Antibody Mutations Against Flagellin

The target is flagellin, the building block of flagellar filaments, possibly represented here by just one domain.

Target sequence: MSGNEQIVNAYFEPADNIPIELDQNKTQDKIKFGVEARICAVSVSHGNNDYVIVSLKKPEDTRPFWKAKFESGLNGQIFIQPIPKNGLTELEVSIEPKEGTQIADSVIVNISYI

The binder is an antibody Fv with a heavy chain (HC) and a light chain (LC).

Starting design: VH: EVQLQESGAELMKPGASVKISCKATGYLSNYLNLEWIKQRPGHSLEWIGEIWLVVEDAYYNEKVKGKVTFTADASSNTAYMQLSSLTSEDSAVYYCAREYPDTYYWGQGTTLTVSS VL: DIELTQSPATLSVTPGDSVSLSCRASQSVGNDLHWYQQKSHESPRLLIKYADQLESGIPSRFSGSGSGTDFTLSINSVETEDFGVYFCQQDSSGLLTFGGGTKLDIK

Backbone model:
Amino acid sequence: MSGNEQIVNAYFEPADNIPIELDQNKTQDKIKFGVEARICAVSVSHGNNDYVIVSLKKPEDTRPFWKAKFESGLNGQIFIQPIPKNGLTELEVSIEPKEGTQIADSVIVNISYI
Amino acid sequence: EVQLQESGAELMKPGASVKISCKATGYLSNYLNLEWIKQRPGHSLEWIGEIWLVVEDAYYNEKVKGKVTFTADASSNTAYMQLSSLTSEDSAVYYCAREYPDTYYWGQGTTLTVSS
Amino acid sequence: DIELTQSPATLSVTPGDSVSLSCRASQSVGNDLHWYQQKSHESPRLLIKYADQLESGIPSRFSGSGSGTDFTLSINSVETEDFGVYFCQQDSSGLLTFGGGTKLDIK
């Protein structure tokens, strides 16, 4: 096991965590941070039969700065370098189903930020 | 580190279609995206768009709508750019690139020549 | 789109001179501005990221400064290997745009 990434220094401590509940009737939501923030982790919990796609975007941008698929269950991503590099004051979180499928169950997205 | 290897140079006739590939190797993640950039001789660089390989979602510069299609093979970490209805204005070097985590990796470029 | 205007278009210098290249954005890009060097028949080479962060492996004679709309690439004591075209690039709005370039000619 490589120890050259110091475990004690591998991750940033978040300032707060914000859960967002999304579903087929509400496929996106916005978070207004009280300060300029950067995202250091995302966790996603859902019980849909197929994966869902989660996108993170600045509301003013034309495309997301991060996009990934999440299998059913509880899964997460930690960002060793918090994103976006320039920070943001508002975050748009969106979900999409796998092509040809529907989001039949709610998706909980927890955003950790500093 | 990431390495990007593009397919070889192409000589094409007007009206044809061509597919250029970019294979990523090295330190990769499950949210790999690749960007495509065009440079005509003597001109600056022009962003064409990007593809997120695992989800196969593409975002295009509005200027290239109808000209360019991105596809990907996530299992081989390879992105493809197809250009259709080629004209002489499509003659350029095409780069793939990736920013991760806060630095840029560039392919070596694919030279496309469209000659009547 | 955010336009990046580089000046001068061409700059001729003698090795040993110090130079500054300008990049001006049509609207604020914060510090999301990067500098590249491109030599003939080569892919671009990243020099400076996020306005002022020197990329690993780039000589310390290169430096960057600025924020918002006005940015400068400085080369202290130009060497013959520095000739080429220098581009600025931004992606603060989710669209990548590049400046028109400054050609650095060694006299």
């Amino acid at each position: 096991m490589s120890g050259n990434e110091q475990i004690v220094n591998a991750y940033f401590e978040p300032a707060d965590n914000i859960p967002i509940e999304l579903d087929q009737n509400k496929t996106q939501d916005k978070i207004k941070f009280g300060v300029e923030a950067r995202i250091c982790a995302v966790s996603v919990s859902h019980g849909n039969n197929d994966y869902v796609i989660v996108s993170l975007k600045k509301p003013e941008d034309t495309r997301p700065f991060w996009k990934a698929k999440f299998e059913s269950g509880l899964n997460g991503q930690i960002f060793i370098q918090p994103i976006p590099k320039n920070g943001l004051t508002e975050l748009e979180v969106s979900i999409e189903p796998k092509e040809g499928t529907q989001i039949a169950d709610s998706v909980i997205v927890n955003i950790s930020y500093i | 580190e990431v390495q990007l290897q593009e397919s070889g140079a192409e000589l094409m006739k007007p009206g044809a279609s061509v597919k250029i590939s970019c294979k990523a190797t090295g330190y990769l993640s499950n949210y790999l995206n690749l960007e495509w950039i065009k440079q005509r001789p003597g001109h600056s660089l022009e962003w064409i768009g990007e593809i997120w390989l695992v989800v196969e979602d593409a975002y295009y510069n509005e200027k290239v709508k109808g000209k360019v299609t991105f596809t990907a093979d996530a299992s081989s970490n390879t992105a493809y750019m197809q250009l259709s209805s080629l004209t002489s204005e499509d003659s350029a070097v095409y780069y793939c690139a990736r920013e991760y985590p806060d630095t840029y990796y560039w392919g070596q470029g694919t030279t496309l020549t469209v000659s009547s | 789109d955010i336009e990046l205007t580089q000046s001068p278009a061409t700059l001729s210098v003698t090795p040993g001179d110090s130079v500054s290249l300008s990049c001006r954005a049509s609207q604020s890009v914060g510090n999301d501005l990067h500098w590249y060097q491109q030599k003939s028949h080569e892919s671009p080479r990243l020099l400076i990221k996020y306005a002022d962060q020197l990329e690993s492996g780039i000589p310390s004679r290169f430096s960057g400064s600025g924020s918002g709309t006005d940015f400068t690439l400085s080369i202290n004591s130009v060497e013959t290997e520095d000739f080429g075209v220098y581009f600025c690039q931004q992606d603060s709005s989710g669209l990548l745009t590049f400046g028109g370039g400054t050609k650095l000619d060694i006299k």

The site spans strand residues, including Ile53, Phe65 to Lys69, Gln77 and Phe79, and loops holding Glu60 to Pro64, Lys85 and Asn86. Numbering is sequential along each chain, and residues without HC or LC belong to the target. All structures are predicted, and every outcome comes from comparing modelled interfaces, with nothing measured. Each mutant is built on, and judged against, the best design so far.

1. Problem: What happens when HC Tyr59, in CDR-H2, changes to Ile? Solution: The mutant scores far below the starting design. The tyrosine lies against Arg63 and Pro64 and hydrogen bonds to Lys67, whereas with isoleucine no reliable binding position is predicted. A branched aliphatic side chain probably cannot replace the broad ring and its hydroxyl.

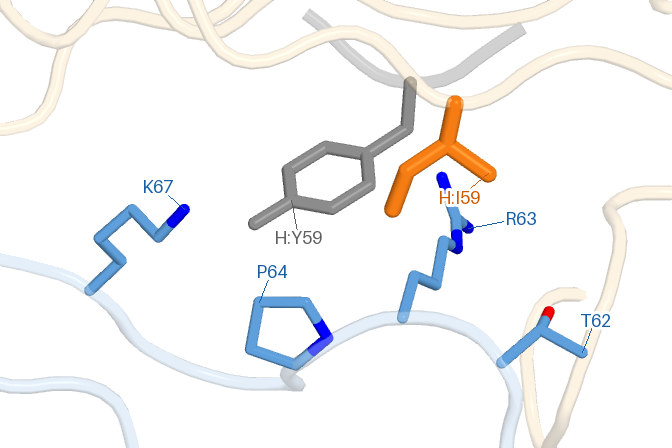
HC Tyr59 to Ile near Arg63, Pro64 and Lys67, with the old side chain gray, the new one orange and target residues blue. Each close-up shows one of several predicted models, with close polar atoms joined by dashes; a bond that most other predictions lack is treated as absent in the text.

2. Problem: How do LC Ser93 to Leu and LC Leu96 to Ile fare together in CDR-L3? Solution: The pair scores above the starting design and is carried forward. LC Ser93 only grazes Asp61 and Thr62, while the leucine rests against Glu60 and hydrogen bonds to Thr62 through its backbone. LC position 96 brushes Arg63 either way. Elsewhere, HC Asp102 gains a salt bridge to Lys85 and HC Glu35 loses one to Arg63. A better seated loop may explain the gain, but neither mutation is tested alone.

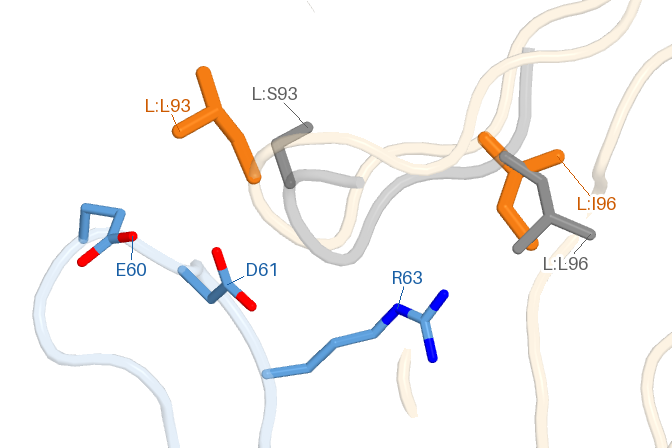
LC Ser93 to Leu and LC Leu96 to Ile, with Glu60, Asp61 and Arg63.

3. Problem: What does HC Asp57 to Glu do in CDR-H2? Solution: It scores below the best design so far. Both acids lie against Lys67, form a salt bridge with it and sit near the like-charged Glu96. However, LC Leu93 loses a hydrogen bond to Thr62, so the longer side chain may shift the overall fit.

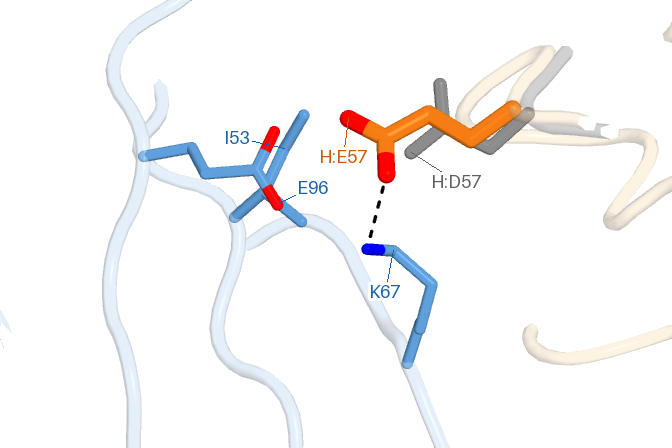
HC Asp57 to Glu, with Ile53, Lys67 and Glu96.

4. Problem: What follows from HC Tyr59 to Pro? Solution: This mutant falls far below the best design so far, and its placement on the target is uncertain. Proline offers neither an aromatic face for Arg63 and Pro64 nor a hydroxyl for Lys67, and it may also distort the backbone.

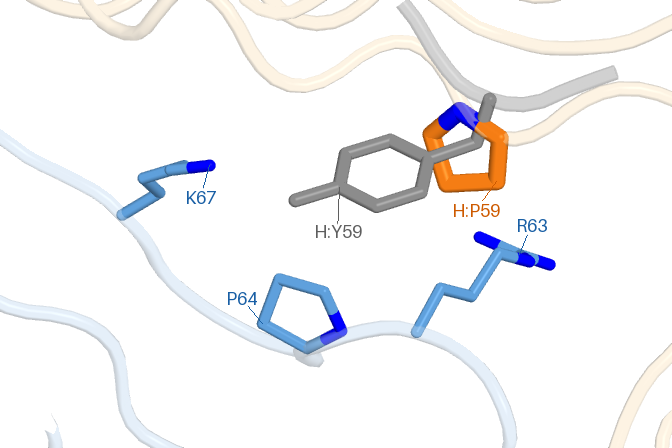
HC Tyr59 to Pro, overlaid on the earlier design's pose, with Arg63, Pro64 and Lys67.

5. Problem: How does LC Leu93 to Asn compare? Solution: Asparagine scores below leucine. It gives up the Glu60 contact and the Thr62 hydrogen bonds, merely skimming Asp61 and Thr62 as serine did. LC Asp32 gains contact with Asn86, but the heavy chain loses contacts with Ala68, Phe79 and Lys85. Short polar side chains seem to seat this loop poorly.

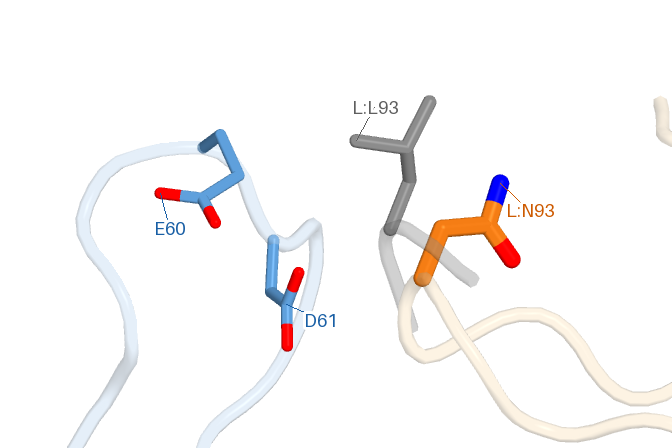
LC Leu93 to Asn, with Glu60 and Asp61.

6. Problem: What comes of combining HC Val55 to Ile with HC Tyr59 to Phe? Solution: The combination scores below the best design so far. HC Ile55 keeps the valine's contacts with Ile53, Lys67 and Lys69 but loses Ala68. HC Phe59 meets Thr62 and Arg63, giving up Pro64 and, for want of a hydroxyl, the Lys67 hydrogen bond. HC Tyr31 also leaves Phe79. Either mutation could be responsible.

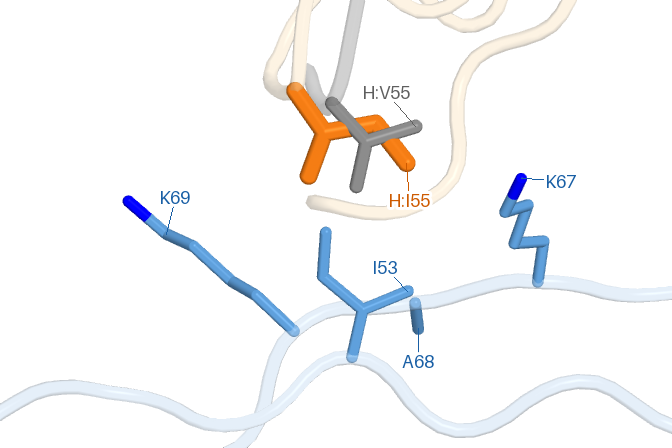
HC Val55 to Ile, with Ile53, Lys67, Ala68 and Lys69.

7. Problem: Where does HC Tyr59 to Thr leave the design? Solution: It scores far below the best design so far, with no dependable pose. Threonine has a hydroxyl but is probably too short to span Arg63, Pro64 and Lys67. Only tyrosine and phenylalanine preserve a pose here, which suggests that the ring matters.

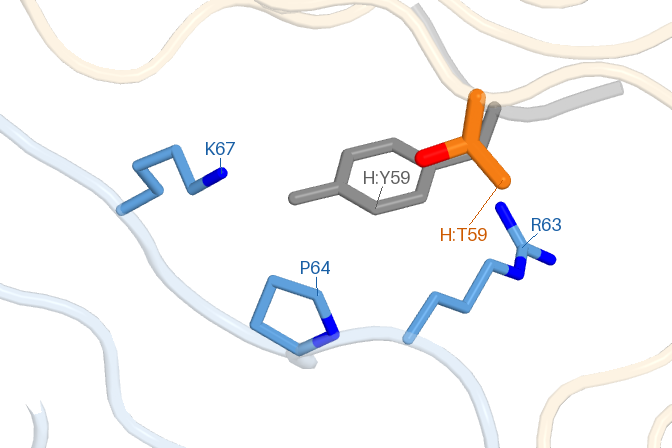
HC Tyr59 to Thr, with Arg63, Pro64 and Lys67.

8. Problem: What is the effect of HC Thr103 to Asp together with LC Leu93 to Arg? Solution: The mutant scores about level with the best design so far and is not kept. HC position 103, in CDR-H3, has no lasting target contact either way. LC Arg93 loses the Glu60 contact but retains the backbone hydrogen bonds to Thr62, which may be the more important feature.

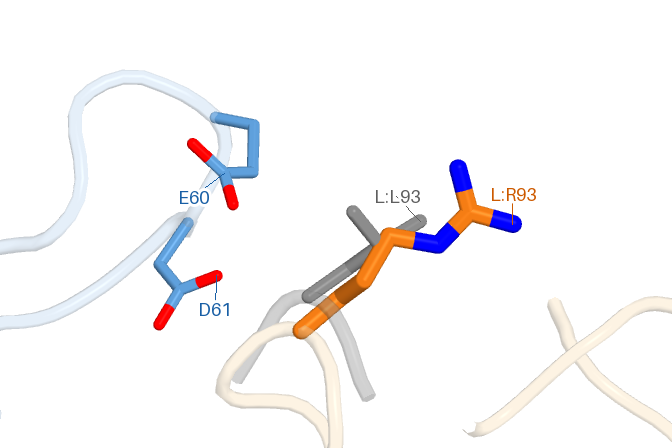
LC Leu93 to Arg, with Glu60 and Asp61.

9. Problem: What happens with HC Val54 to Phe in CDR-H2? Solution: It scores above the best design so far and takes its place. The valine lies against Lys69 and hydrogen bonds to it through the backbone, whereas phenylalanine makes only glancing contact. The contacts do not explain this gain.

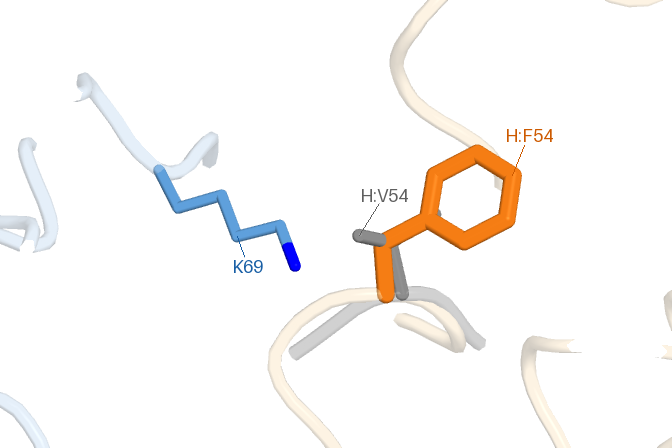
HC Val54 to Phe, with Lys69.

10. Problem: How does HC Tyr31 to Asp fare in CDR-H1? Solution: Aspartate scores above tyrosine and is carried forward. The tyrosine lies across Trp66, Gln77 and Phe79. Aspartate keeps only the Trp66 contact but adds a hydrogen bond to it. A carboxylate can accept a bond from the indole NH, and that specific pairing may outweigh the broader contact.

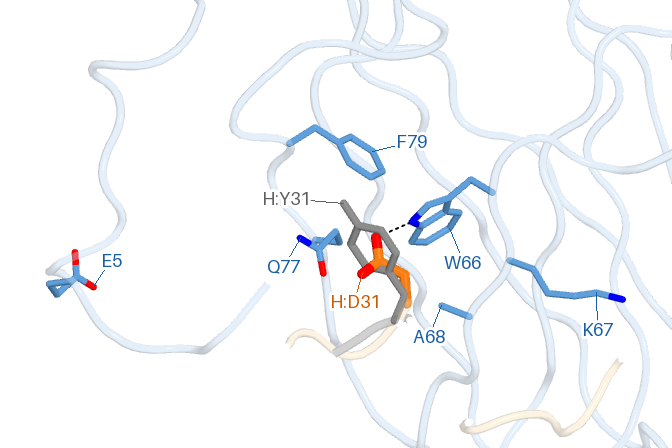
HC Tyr31 to Asp, with Trp66, Gln77 and Phe79.

11. Problem: What does LC Leu93 to Lys do? Solution: Lysine scores about the same as leucine, which stays. Like arginine, it keeps the Thr62 hydrogen bonds and loses the Glu60 contact, and LC Asp32 also drops its hydrogen bond to Asn86. Leucine, arginine and lysine share a substantial hydrocarbon portion, which may help position the backbone.

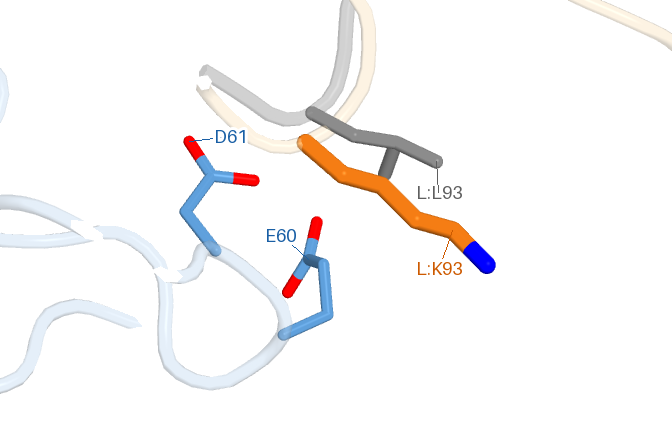
LC Leu93 to Lys, with Glu60 and Asp61.

12. Problem: What results from the charge reversal HC Glu99 to Lys in CDR-H3? Solution: The mutant is on a par with the best design so far and is set aside. The glutamate only grazes Lys85, and the lysine has no consistent target contact, so charge here probably matters little. The bond from LC Asp32 to Asn86 is again lost.

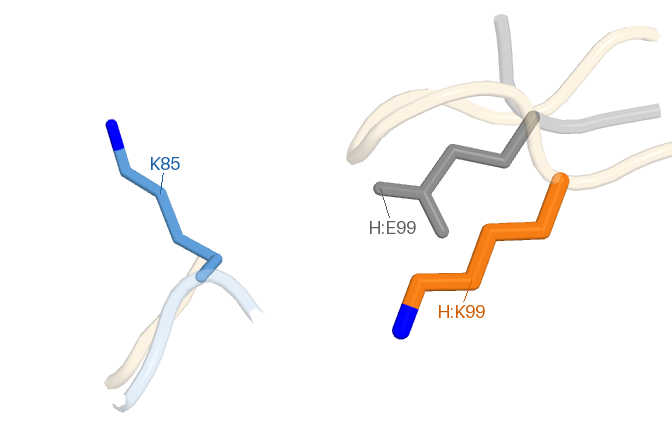
HC Glu99 to Lys, with Lys85.

13. Problem: How does LC Leu95 to Arg compare in CDR-L3? Solution: It scores neither above nor below the best design so far to any real degree, so leucine remains. Leucine has no regular contact with the target, and arginine just brushes Thr62, apparently too lightly to matter.

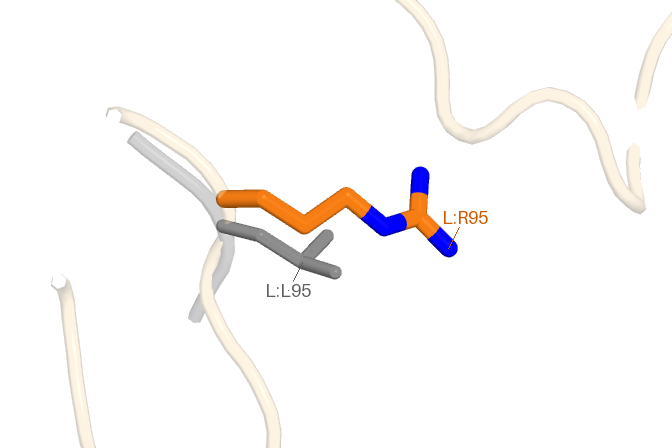
LC Leu95 to Arg, with no target residue close enough to be drawn.

14. Problem: What does HC Ser29 to Gln bring to CDR-H1? Solution: It scores about even with serine and is not adopted. Serine makes no stable contact, while the longer glutamine hydrogen bonds to Gln77. LC Lys49 also comes near Lys85, and their repulsion might offset the new bond.

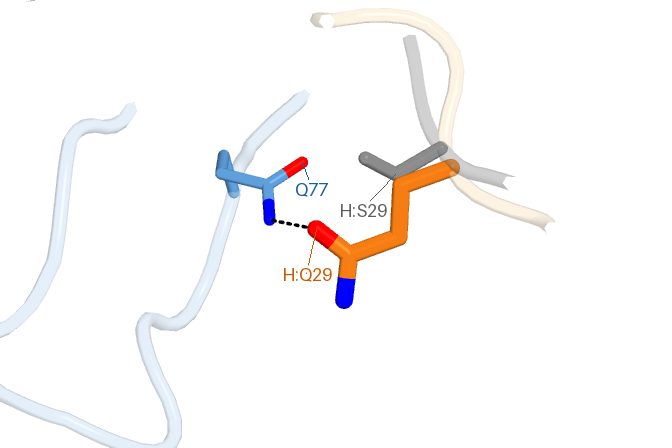
HC Ser29 to Gln, with Gln77.

15. Problem: What if HC Ser29 to Gln is paired with LC Val29 to Ile? Solution: The pair roughly ties with the best design so far, which stands. HC Gln29 now only skims Gln77, suggesting that its hydrogen bond is fragile. LC position 29, in CDR-L1, stays out of regular contact, and LC Asp91 loses its salt bridge to Arg63 without evident cost.

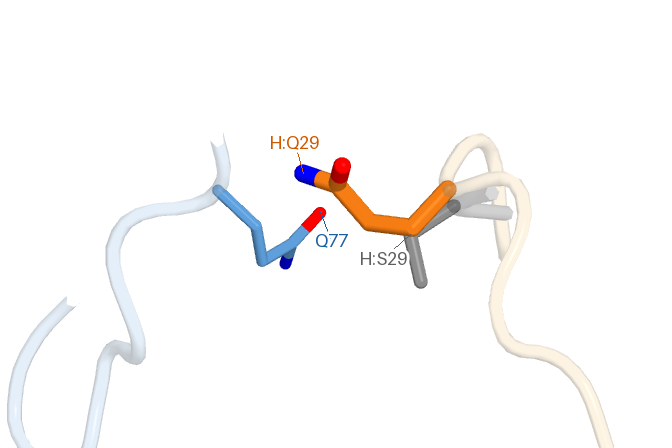
HC Ser29 to Gln, with Gln77.

16. Problem: How does HC Ser29 to Gln fare alongside LC Leu95 to Arg? Solution: The mutant scores much like the best design so far, as each mutation does alone, and neither is kept. Both replace residues with no lasting contact: HC Gln29 grazes Gln77 and LC Arg95 settles against Thr62. LC Asp32 loses its bond to Asn86. These contacts appear peripheral.

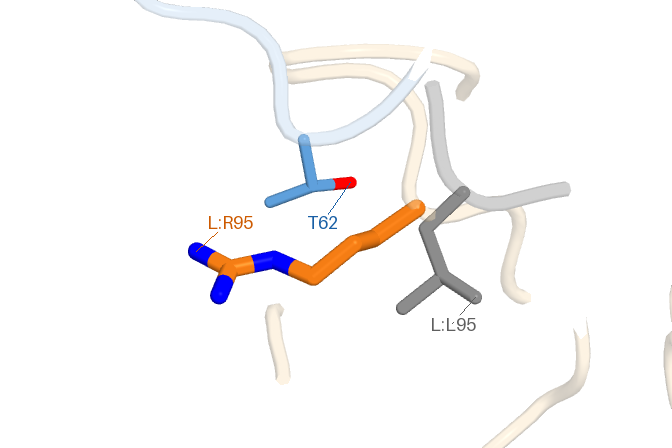
LC Leu95 to Arg, with Thr62.

17. Problem: What follows from LC Asp32 to Thr in CDR-L1? Solution: Threonine scores about level with aspartate, which is retained. The hydrogen bond to Asn86 gives way to simple contact, and LC Asp91 loses its salt bridge to Arg63. Neither interaction seems essential.

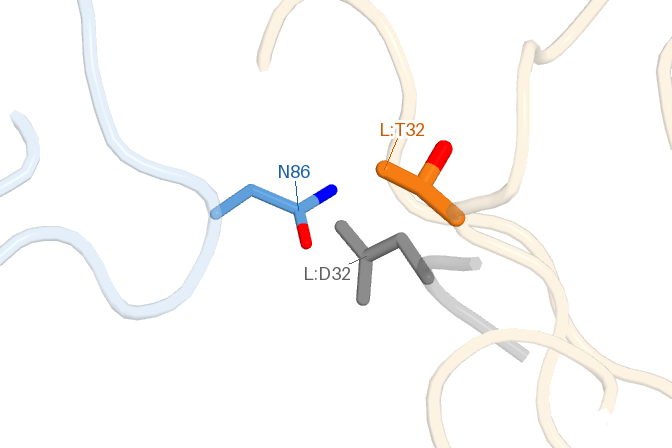
LC Asp32 to Thr, with Asn86.

The best design overall is mutant 10, which carries HC Tyr31 to Asp, HC Val54 to Phe, LC Ser93 to Leu and LC Leu96 to Ile. It scores far above the starting design, and its interface is predicted with confidence.

Final design: VH: EVQLQESGAELMKPGASVKISCKATGYLSNDLNLEWIKQRPGHSLEWIGEIWLFVEDAYYNEKVKGKVTFTADASSNTAYMQLSSLTSEDSAVYYCAREYPDTYYWGQGTTLTVSS VL: DIELTQSPATLSVTPGDSVSLSCRASQSVGNDLHWYQQKSHESPRLLIKYADQLESGIPSRFSGSGSGTDFTLSINSVETEDFGVYFCQQDSLGLITFGGGTKLDIK

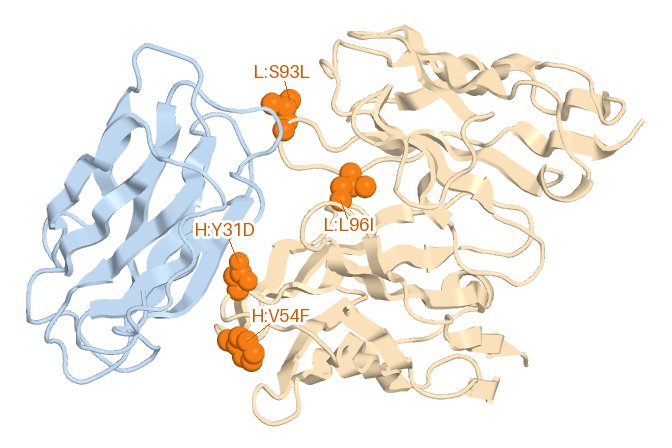
The final complex, with the target pale blue, the binder pale orange and side chains that differ from the start as orange spheres.

The predictions favor a binder centered on the target stretch from Thr62 to Lys69. HC position 59 needs an aromatic ring, with tyrosine covering Arg63 and Pro64 while bonding to Lys67. Arg63 also meets HC Trp47 and HC Glu50, and HC Trp52 lies along Phe65 to Lys67, though these binder residues are never varied. Short acids suit HC position 31, beside Trp66, and HC position 57, beside Lys67. Phenylalanine is favored at HC position 54 for unclear reasons, and valine remains the choice at HC position 55. LC position 93 takes leucine, lysine or arginine, each preserving the backbone bonds to Thr62.

The predictions argue against nonaromatic residues at HC position 59, glutamate at HC position 57 and short polar residues at LC position 93. Added contacts at the rim, from HC position 29 or LC position 95, bring no clear gain in predicted binding.